# Recognition of TonB by a minibinder

Binding a surface that mixes nonpolar and charged side chains poses a problem of solvation. Nonpolar groups gain from being covered, whereas charged groups pay for the water they lose and need a well-placed partner in return. The target here, protein TonB from Kordiimonas, presents such a mixture where a helix lies beside a set of strands.

Target sequence: MKLSTALKSALVAATALFAISSQATAADTMKSWQQALLRAVSQNQSYPRAALMREIEGKAKVRLIVAADGTITAHEVIEATGNDLLDREIPKLVAKLNPLPALPEGQTDMRIVLPLEWALQ

Starting minibinder, 67 residues: MSLREKIRRAAERYRDSPVAAILREAASDPALSDEEMLFYIQYNYLYQLFDNPEARRAFREVKRELQ

The two are predicted to dock like this:
């Protein structure tokens, strides 16, 4: 029964590799989720024409409450740009981002701080 | 030592790297929790510096120090 012993040994080795891959994948999935968020912001952020023509720049920080399924349940502007033309874009962007992709497996609700920037060049 | 202080020290240690500016900005904001600071740092690194090999090397070292 030498073949069945070799099959049992191969199965144990495969199980161990799967467990290691799962842990590495979990760390990579948060990075991948952050990259998806970055792409979503890039695709949905607008530079208002009036601000662009006036060369108005600004930075903001927005706290998002993200549910496990990716729904943005709340946002808080913790640092506004201080310019009404740019600051009006914040709730519009948040609405366009919703819903985000589901959070990585095993993650519950998450609070994140999203930096936003309107910069020329 | 607090995470915020570790981040400030890393910013000084790597002051010649563009990663230092991201670290200082995160550590200077008292509104950010530890988890929010770490997310903010990694997100800005991915946004601004991921394609810079010197910054990647510095950021990898910083992550090791913040464990």
């Amino acid at each position: 029964m030498k073949l069945s012993t070799a099959l049992k040994s191969a199965l144990v080795a495969a199980t161990a590799l799967f467990a290691i891959s799962s842990q590495a994948t979990a760390a990579d999935t948060m990075k991948s989720w952050q990259q998806a968020l970055l792409r979503a912001v890039s695709q949905n952020q607008s530079y208002p024409r009036a601000a662009l023509m006036r060369e108005i720049e600004g930075k903001a920080k927005v706290r998002l409450i993200v549910a496990a399924d990716g729904t943005i349940t709340a946002h808080e502007v913790i640092e506004a740009t201080g310019n009404d033309l740019l600051d009006r874009e914040i709730p519009k962007l948040v609405a366009k981002l919703n819903p985000l992709p589901a959070l990585p497996e095993g993650q519950t609700d998450m609070r994140i701080v999203l930096p936003l920037e309107w910069a020329l060049q | 030592m607090s995470l915020r202080e570790k981040i400030r020290r890393a910013a000084e240690r790597y002051r010649d790297s563009p990663v230092a500016a991201i670290l200082r900005e995160a550590a200077s904001d008292p509104a950010l929790s530890d988890e929010e600071m770490l997310f903010y740092i990694q997100y800005n690194y991915l946004y601004q510096l991921f394609d810079n090999p010197e910054a990647r090397r510095a950021f990898r070292e910083v992550k090791r120090e913040l464990q």

All structures and changes in binding described here are predictions, not measurements. Each design carries one or more swaps and is compared with its parent, the best design up to that point.

## E36Q, N44I and F50Y

For E36Q, N44I and F50Y together, the predicted binding verdict is strongly unfavorable. In the parent, E36 on helix 3 forms salt bridges with target R63 and R111, N44 grazes target P115, and F50 rests on target K31. The variant cannot be placed reliably on the target. Losing the charge beside the arginines is a plausible cause, but the swaps cannot be separated, and none is kept.

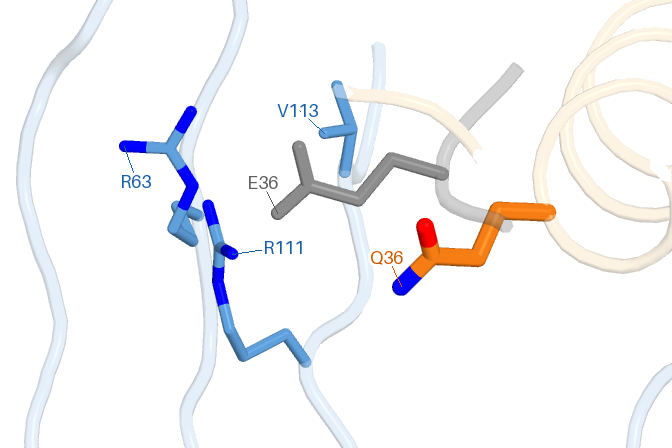
E36Q, with the old side chain in gray, the new one in orange, and target R63, R111 and V113 in blue. Throughout, dashed lines are the polar contacts of just the one model drawn; the description keeps to bonds found in a majority of the models.

## E25D

The computed outcome of E25D is a large stabilization of the complex. On binder helix 2, glutamate only brushes target K61, while aspartate, shorter by a methylene group, forms a salt bridge with it. The charge is the same, so the gain in this setting probably comes from better placement of the carboxylate. This design becomes the parent.

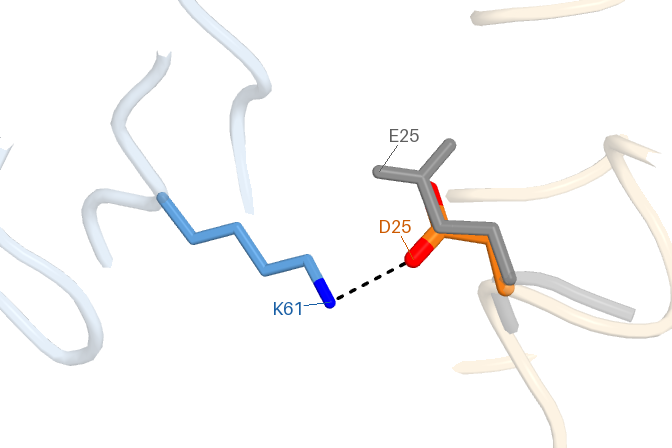
E25D beside target K61.

## L46F

Carrying L46F, the modelled complex appears less stable than the parent. Leucine on helix 3 lies against target K31, and phenylalanine extends the contact to target Q34 and Q35. However, binder Q42 loses its hydrogen bond to Q34, and binder K63 comes near the like charge of K31. These costs may outweigh the added packing, and leucine stays.

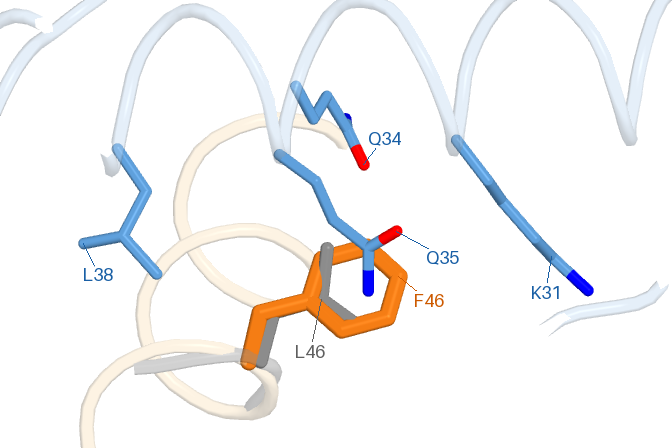
L46F with target K31, Q34, Q35 and L38.

## Y43I

For Y43I, the predicted verdict is neutral. Tyrosine on helix 3 covers a nonpolar patch of target L37, L38, L114 and P115, and isoleucine reaches all but L114. A sizeable aliphatic group seems able to stand in for the ring. The parent keeps tyrosine.

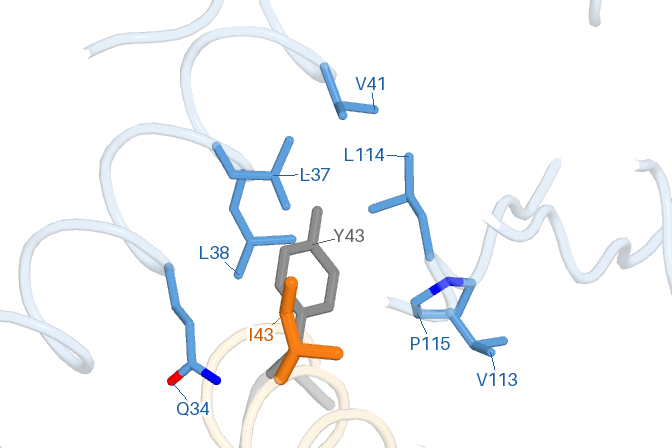
Y43I among target L37, L38, L114 and P115.

## F50E

F50E is predicted to stabilize the complex. In the parent, this loop phenylalanine makes only glancing contact with target K31, whereas glutamate forms a salt bridge with it. An acid is likely a better partner for the lysine than a loosely engaged ring. The swap is carried forward alongside E25D.

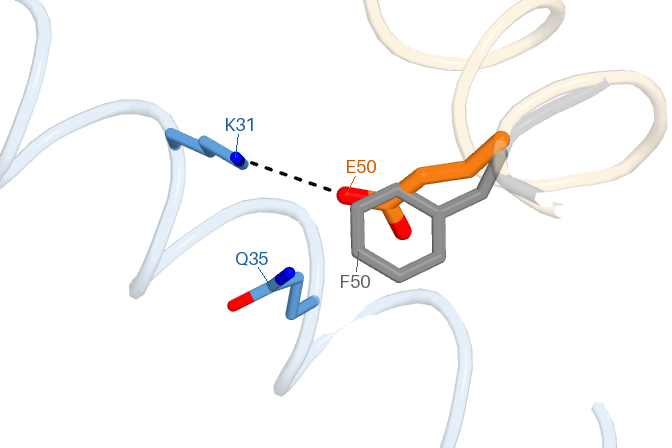
F50E near target K31 and Q35.

## D25A, E36D and E50V

With D25A, E36D and E50V, the computed complex appears far less stable than the parent, and no dependable binding geometry emerges. Alanine and valine remove the acids that pair with target K61 and K31. Aspartate keeps the charge at binder position 36 but may fall short of target R63 and R111. Any of these could contribute, and the parent stands.

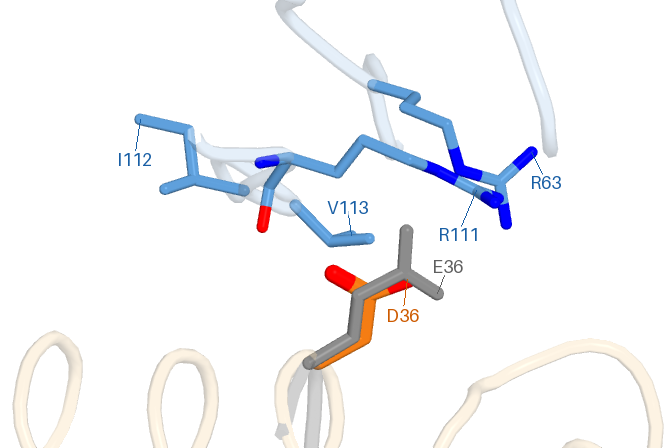
E36D laid onto the parent's pose, with target R63, R111, I112 and V113.

## Y43A

Looking at Y43A, the predicted binding verdict is unfavorable. Alanine still meets target L38 and P115 but gives up L37 and L114. Nearby, binder L46 shifts from target K31 to L38, and binder Y47 picks up target P115, apparently without making up the loss. Since isoleucine is tolerated here, the likely requirement is nonpolar bulk. Tyrosine remains.

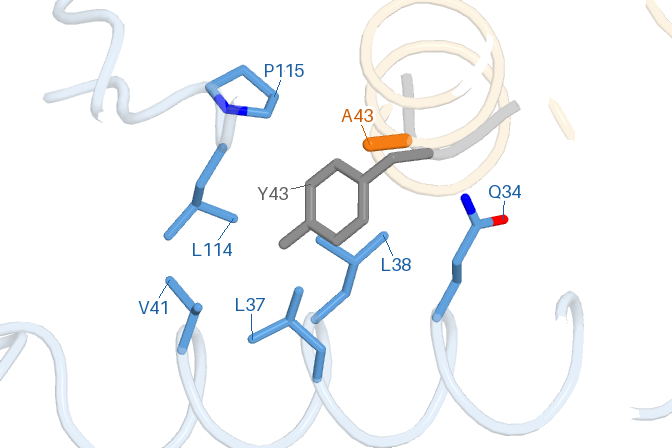
Y43A facing target L37, L38, L114 and P115.

## D29T, Y40E and Q48K

The modelled outcome of D29T, Y40E and Q48K is a more stable complex. In the parent's loop, D29 pairs with target K61 but sits near the like charge of target E79. Threonine hydrogen bonds to both and packs against them.

On helix 3, replacing Y40 with glutamate gives up contact with target V113, keeps contact with K61 and P115, and adds a salt bridge to K61. Binder Q48 has no steady partner, whereas K48 pairs with target E117, though close to the positive target K59. Binder D25 also gains a backbone hydrogen bond to K61. Better charge matching is a reasonable explanation, but no single swap can be credited. All three enter the new parent.

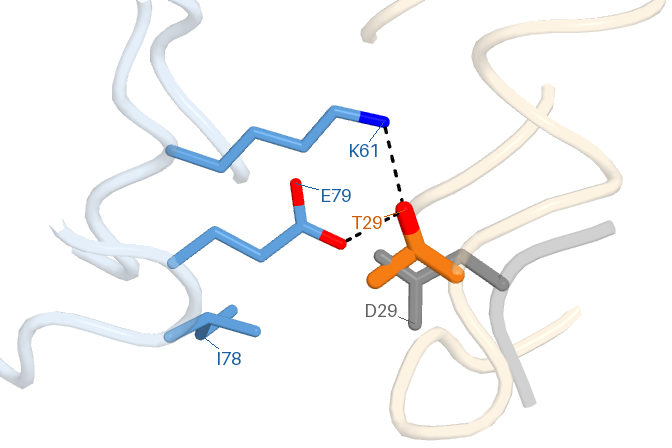
D29T with target K61, I78 and E79.

## E36M

Carrying E36M, the complex is predicted to be far less stable than the parent, with no trustworthy pose. Methionine could in principle preserve the packing against target V113, but it cannot form the salt bridges to target R63 and R111. Because this swap is made alone, it gives direct reason to think that the carboxylate anchors the binder. Glutamate is retained.

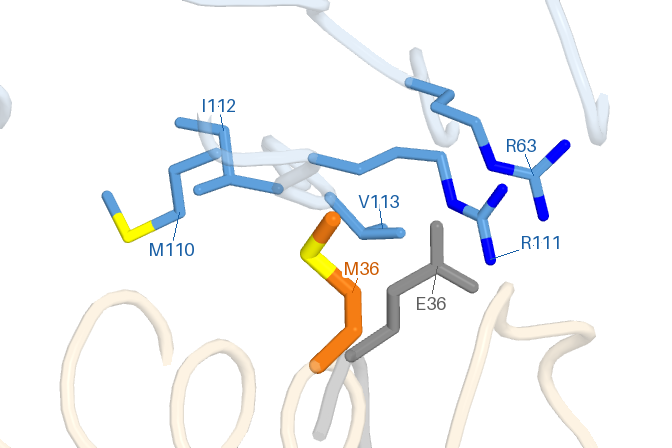
E36M superimposed on the parent's pose, near target R63, R111 and V113.

## S33V, F39W and E50P

For S33V, F39W and E50P, the computed verdict is unfavorable. Loop residue S33 has no lasting target contact, and valine only skims target R111. On helix 3, tryptophan keeps the contacts of F39 with target W33, Q34, L37 and I112, exchanging M30 for V113. Proline removes the salt bridge to target K31, and binder Q42 loses its hydrogen bond to Q34. The polar losses may explain the decline, though the larger ring could also contribute. The parent is unchanged.

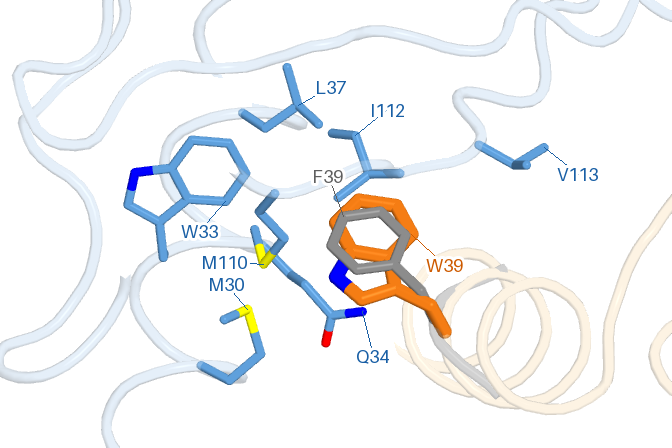
F39W among target M30, W33, Q34, L37, I112 and V113.

## L32V, K48Y and E50Y

Together, L32V, K48Y and E50Y are predicted to destabilize the complex severely. Valine shortens a loop side chain that rests on target V113, and the tyrosines remove the charges that pair with target E117 and K31. The binder's placement becomes uncertain, so the loss cannot be apportioned. None of the swaps is kept.

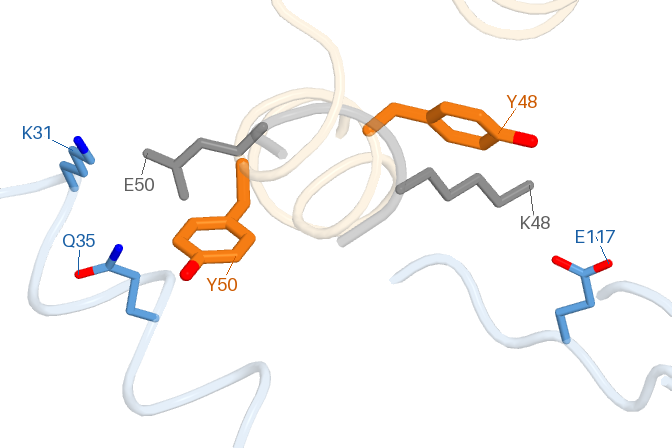
E50Y and K48Y laid onto the parent's pose, with target K31, Q35 and E117.

## A26L

With A26L, the modelled complex appears much less stable than the parent. On helix 2, alanine and leucine alike scarcely touch target K61, so the direct contact does not explain the result. Around it, binder D25 loses its backbone hydrogen bond to K61, and binder T29 loses its hydrogen bond and packing with target E79. The extra bulk may displace these neighbors. Alanine stays.

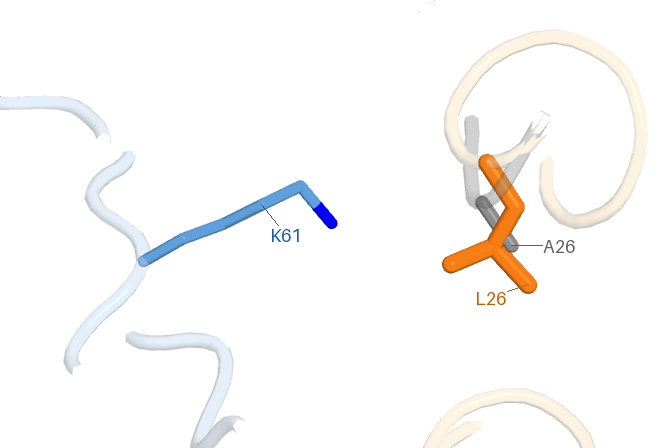
A26L beside target K61.

## E36I, F39L and E40D

Looking at E36I, F39L and E40D, the predicted verdict is strongly unfavorable, and the bound arrangement is unresolved. These helix 3 swaps remove the acid facing target R63 and R111, shrink the group against target W33 and L37, and shorten the acid paired with target K61. By analogy with E36M, the first could suffice, but the others are not tested alone. The parent stands.

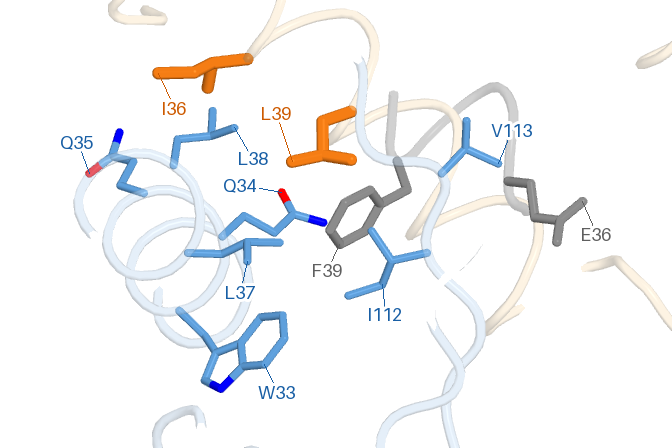
F39L and E36I with target W33, Q34, L37, I112 and V113.

## D25Q

D25Q leaves the computed stability essentially unchanged. Glutamine keeps the backbone hydrogen bond to target K61 but loses the salt bridge, and binder T29 no longer packs against that lysine. This qualifies the lesson of E25D: a charge here appears dispensable in the present parent, perhaps because binder E40 now pairs with K61. Aspartate is retained.

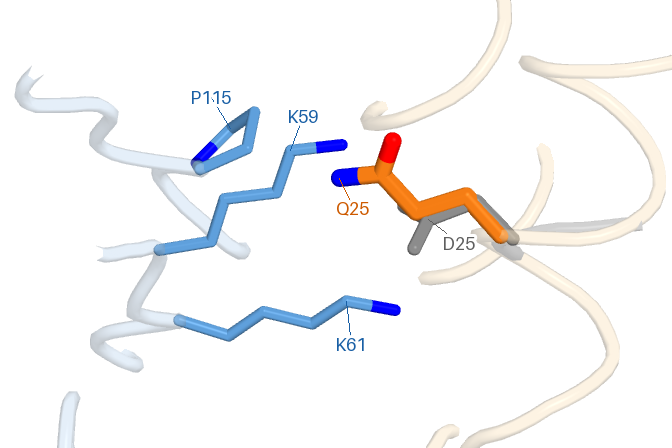
D25Q near target K59, K61 and P115.

## A31I

Carrying A31I, the modelled complex appears about as stable as the parent. The loop alanine's backbone hydrogen bond to target R63 gives way to faint contact with target R63 and I78. Binder E36 gains packing against target R111, while binder T29 loses it against target K61. These small changes may cancel, and the swap is not adopted.

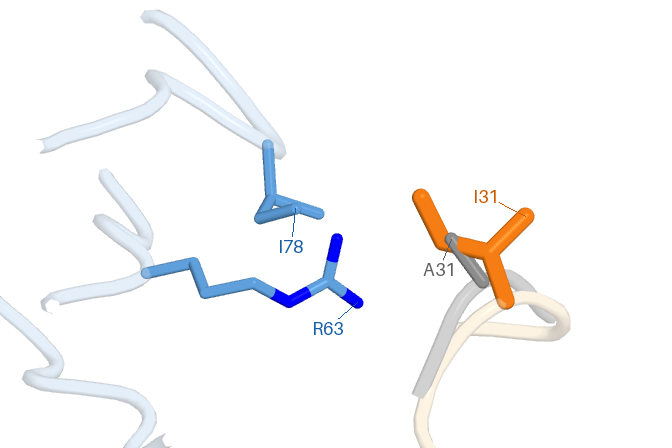
A31I with target R63 and I78.

## D25W, E36V and Y43E

For D25W, E36V and Y43E, the predicted verdict is strongly unfavorable, with no credible docked structure. Tryptophan replaces an acid beside target K61, valine removes the partner of target R63 and R111, and glutamate brings charge to the nonpolar patch around target L37 and L38. Each is a plausible mismatch, although their shares are unknown. The parent is kept.

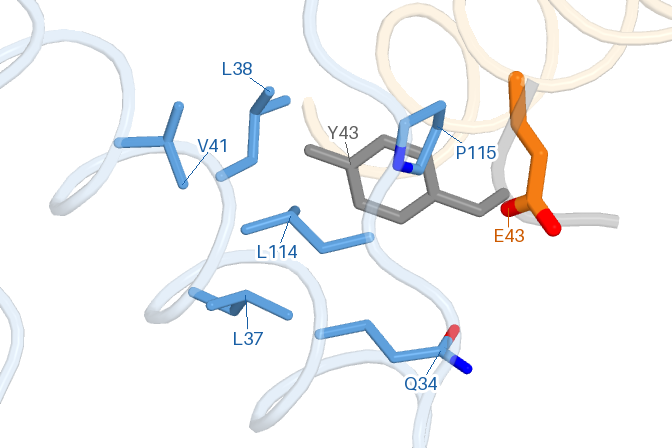
Y43E facing target L37, L38, L114 and P115.

## T29A

The expected outcome of T29A is a complex of about the same stability. Alanine still packs against target K61 but loses the hydrogen bond to it and all contact with target E79. Binder D25 also loses its backbone hydrogen bond to K61, while binder L32 gains contact with target I78. The threonine's hydrogen bonds thus seem to add little on balance. The parent keeps T29.

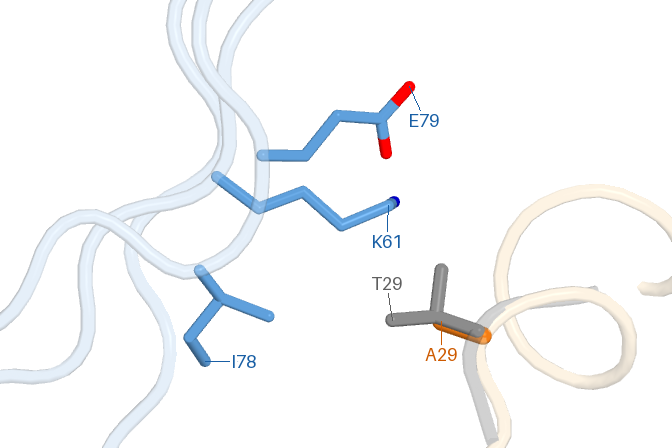
T29A with target K61, I78 and E79.

## What this TonB site asks of a binder

The best design of the series carries E25D, D29T, Y40E, Q48K and F50E. It is predicted to bind far better than the start, and its interface is modelled with confidence.

Final sequence: MSLREKIRRAAERYRDSPVAAILRDAASTPALSDEEMLFEIQYNYLYKLEDNPEARRAFREVKRELQ

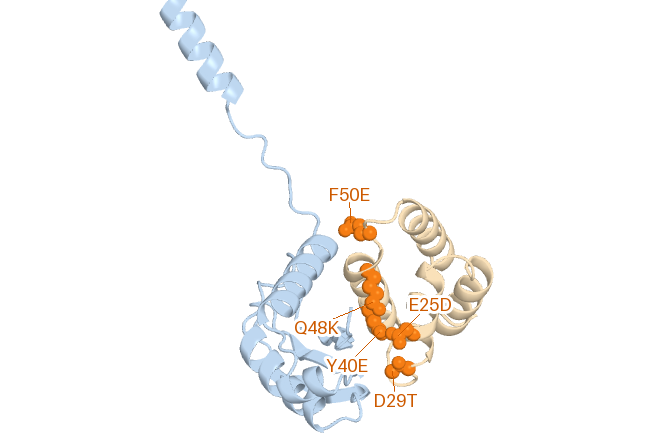
The whole final complex, with the target in pale blue, the binder in pale orange, and side chains that differ from the start as orange spheres.

The predictions favor an interface built on binder helix 3, with glutamate at position 36 facing target R63 and R111. Every design that replaces it fares far worse, although only methionine is tested alone. Beside it, binder F39 covers the surface around target W33 and I112, and position 43 needs nonpolar bulk, from tyrosine or isoleucine, against target L37 and L38.

Around this core, the predictions favor complementary charges: binder D25 and E40 at target K61, binder E50 at target K31, and binder K48 at target E117. Single swaps support D25 and E50, while E40 and K48 are supported only as part of a group. In the final design, position 25 also accepts glutamine, 29 alanine and 31 isoleucine.

The changes to avoid, by these predictions, are replacing the glutamate at binder position 36, trimming 43 to alanine, and adding bulk at 26 or 46, where the larger side chains tried come at the cost of neighboring hydrogen bonds.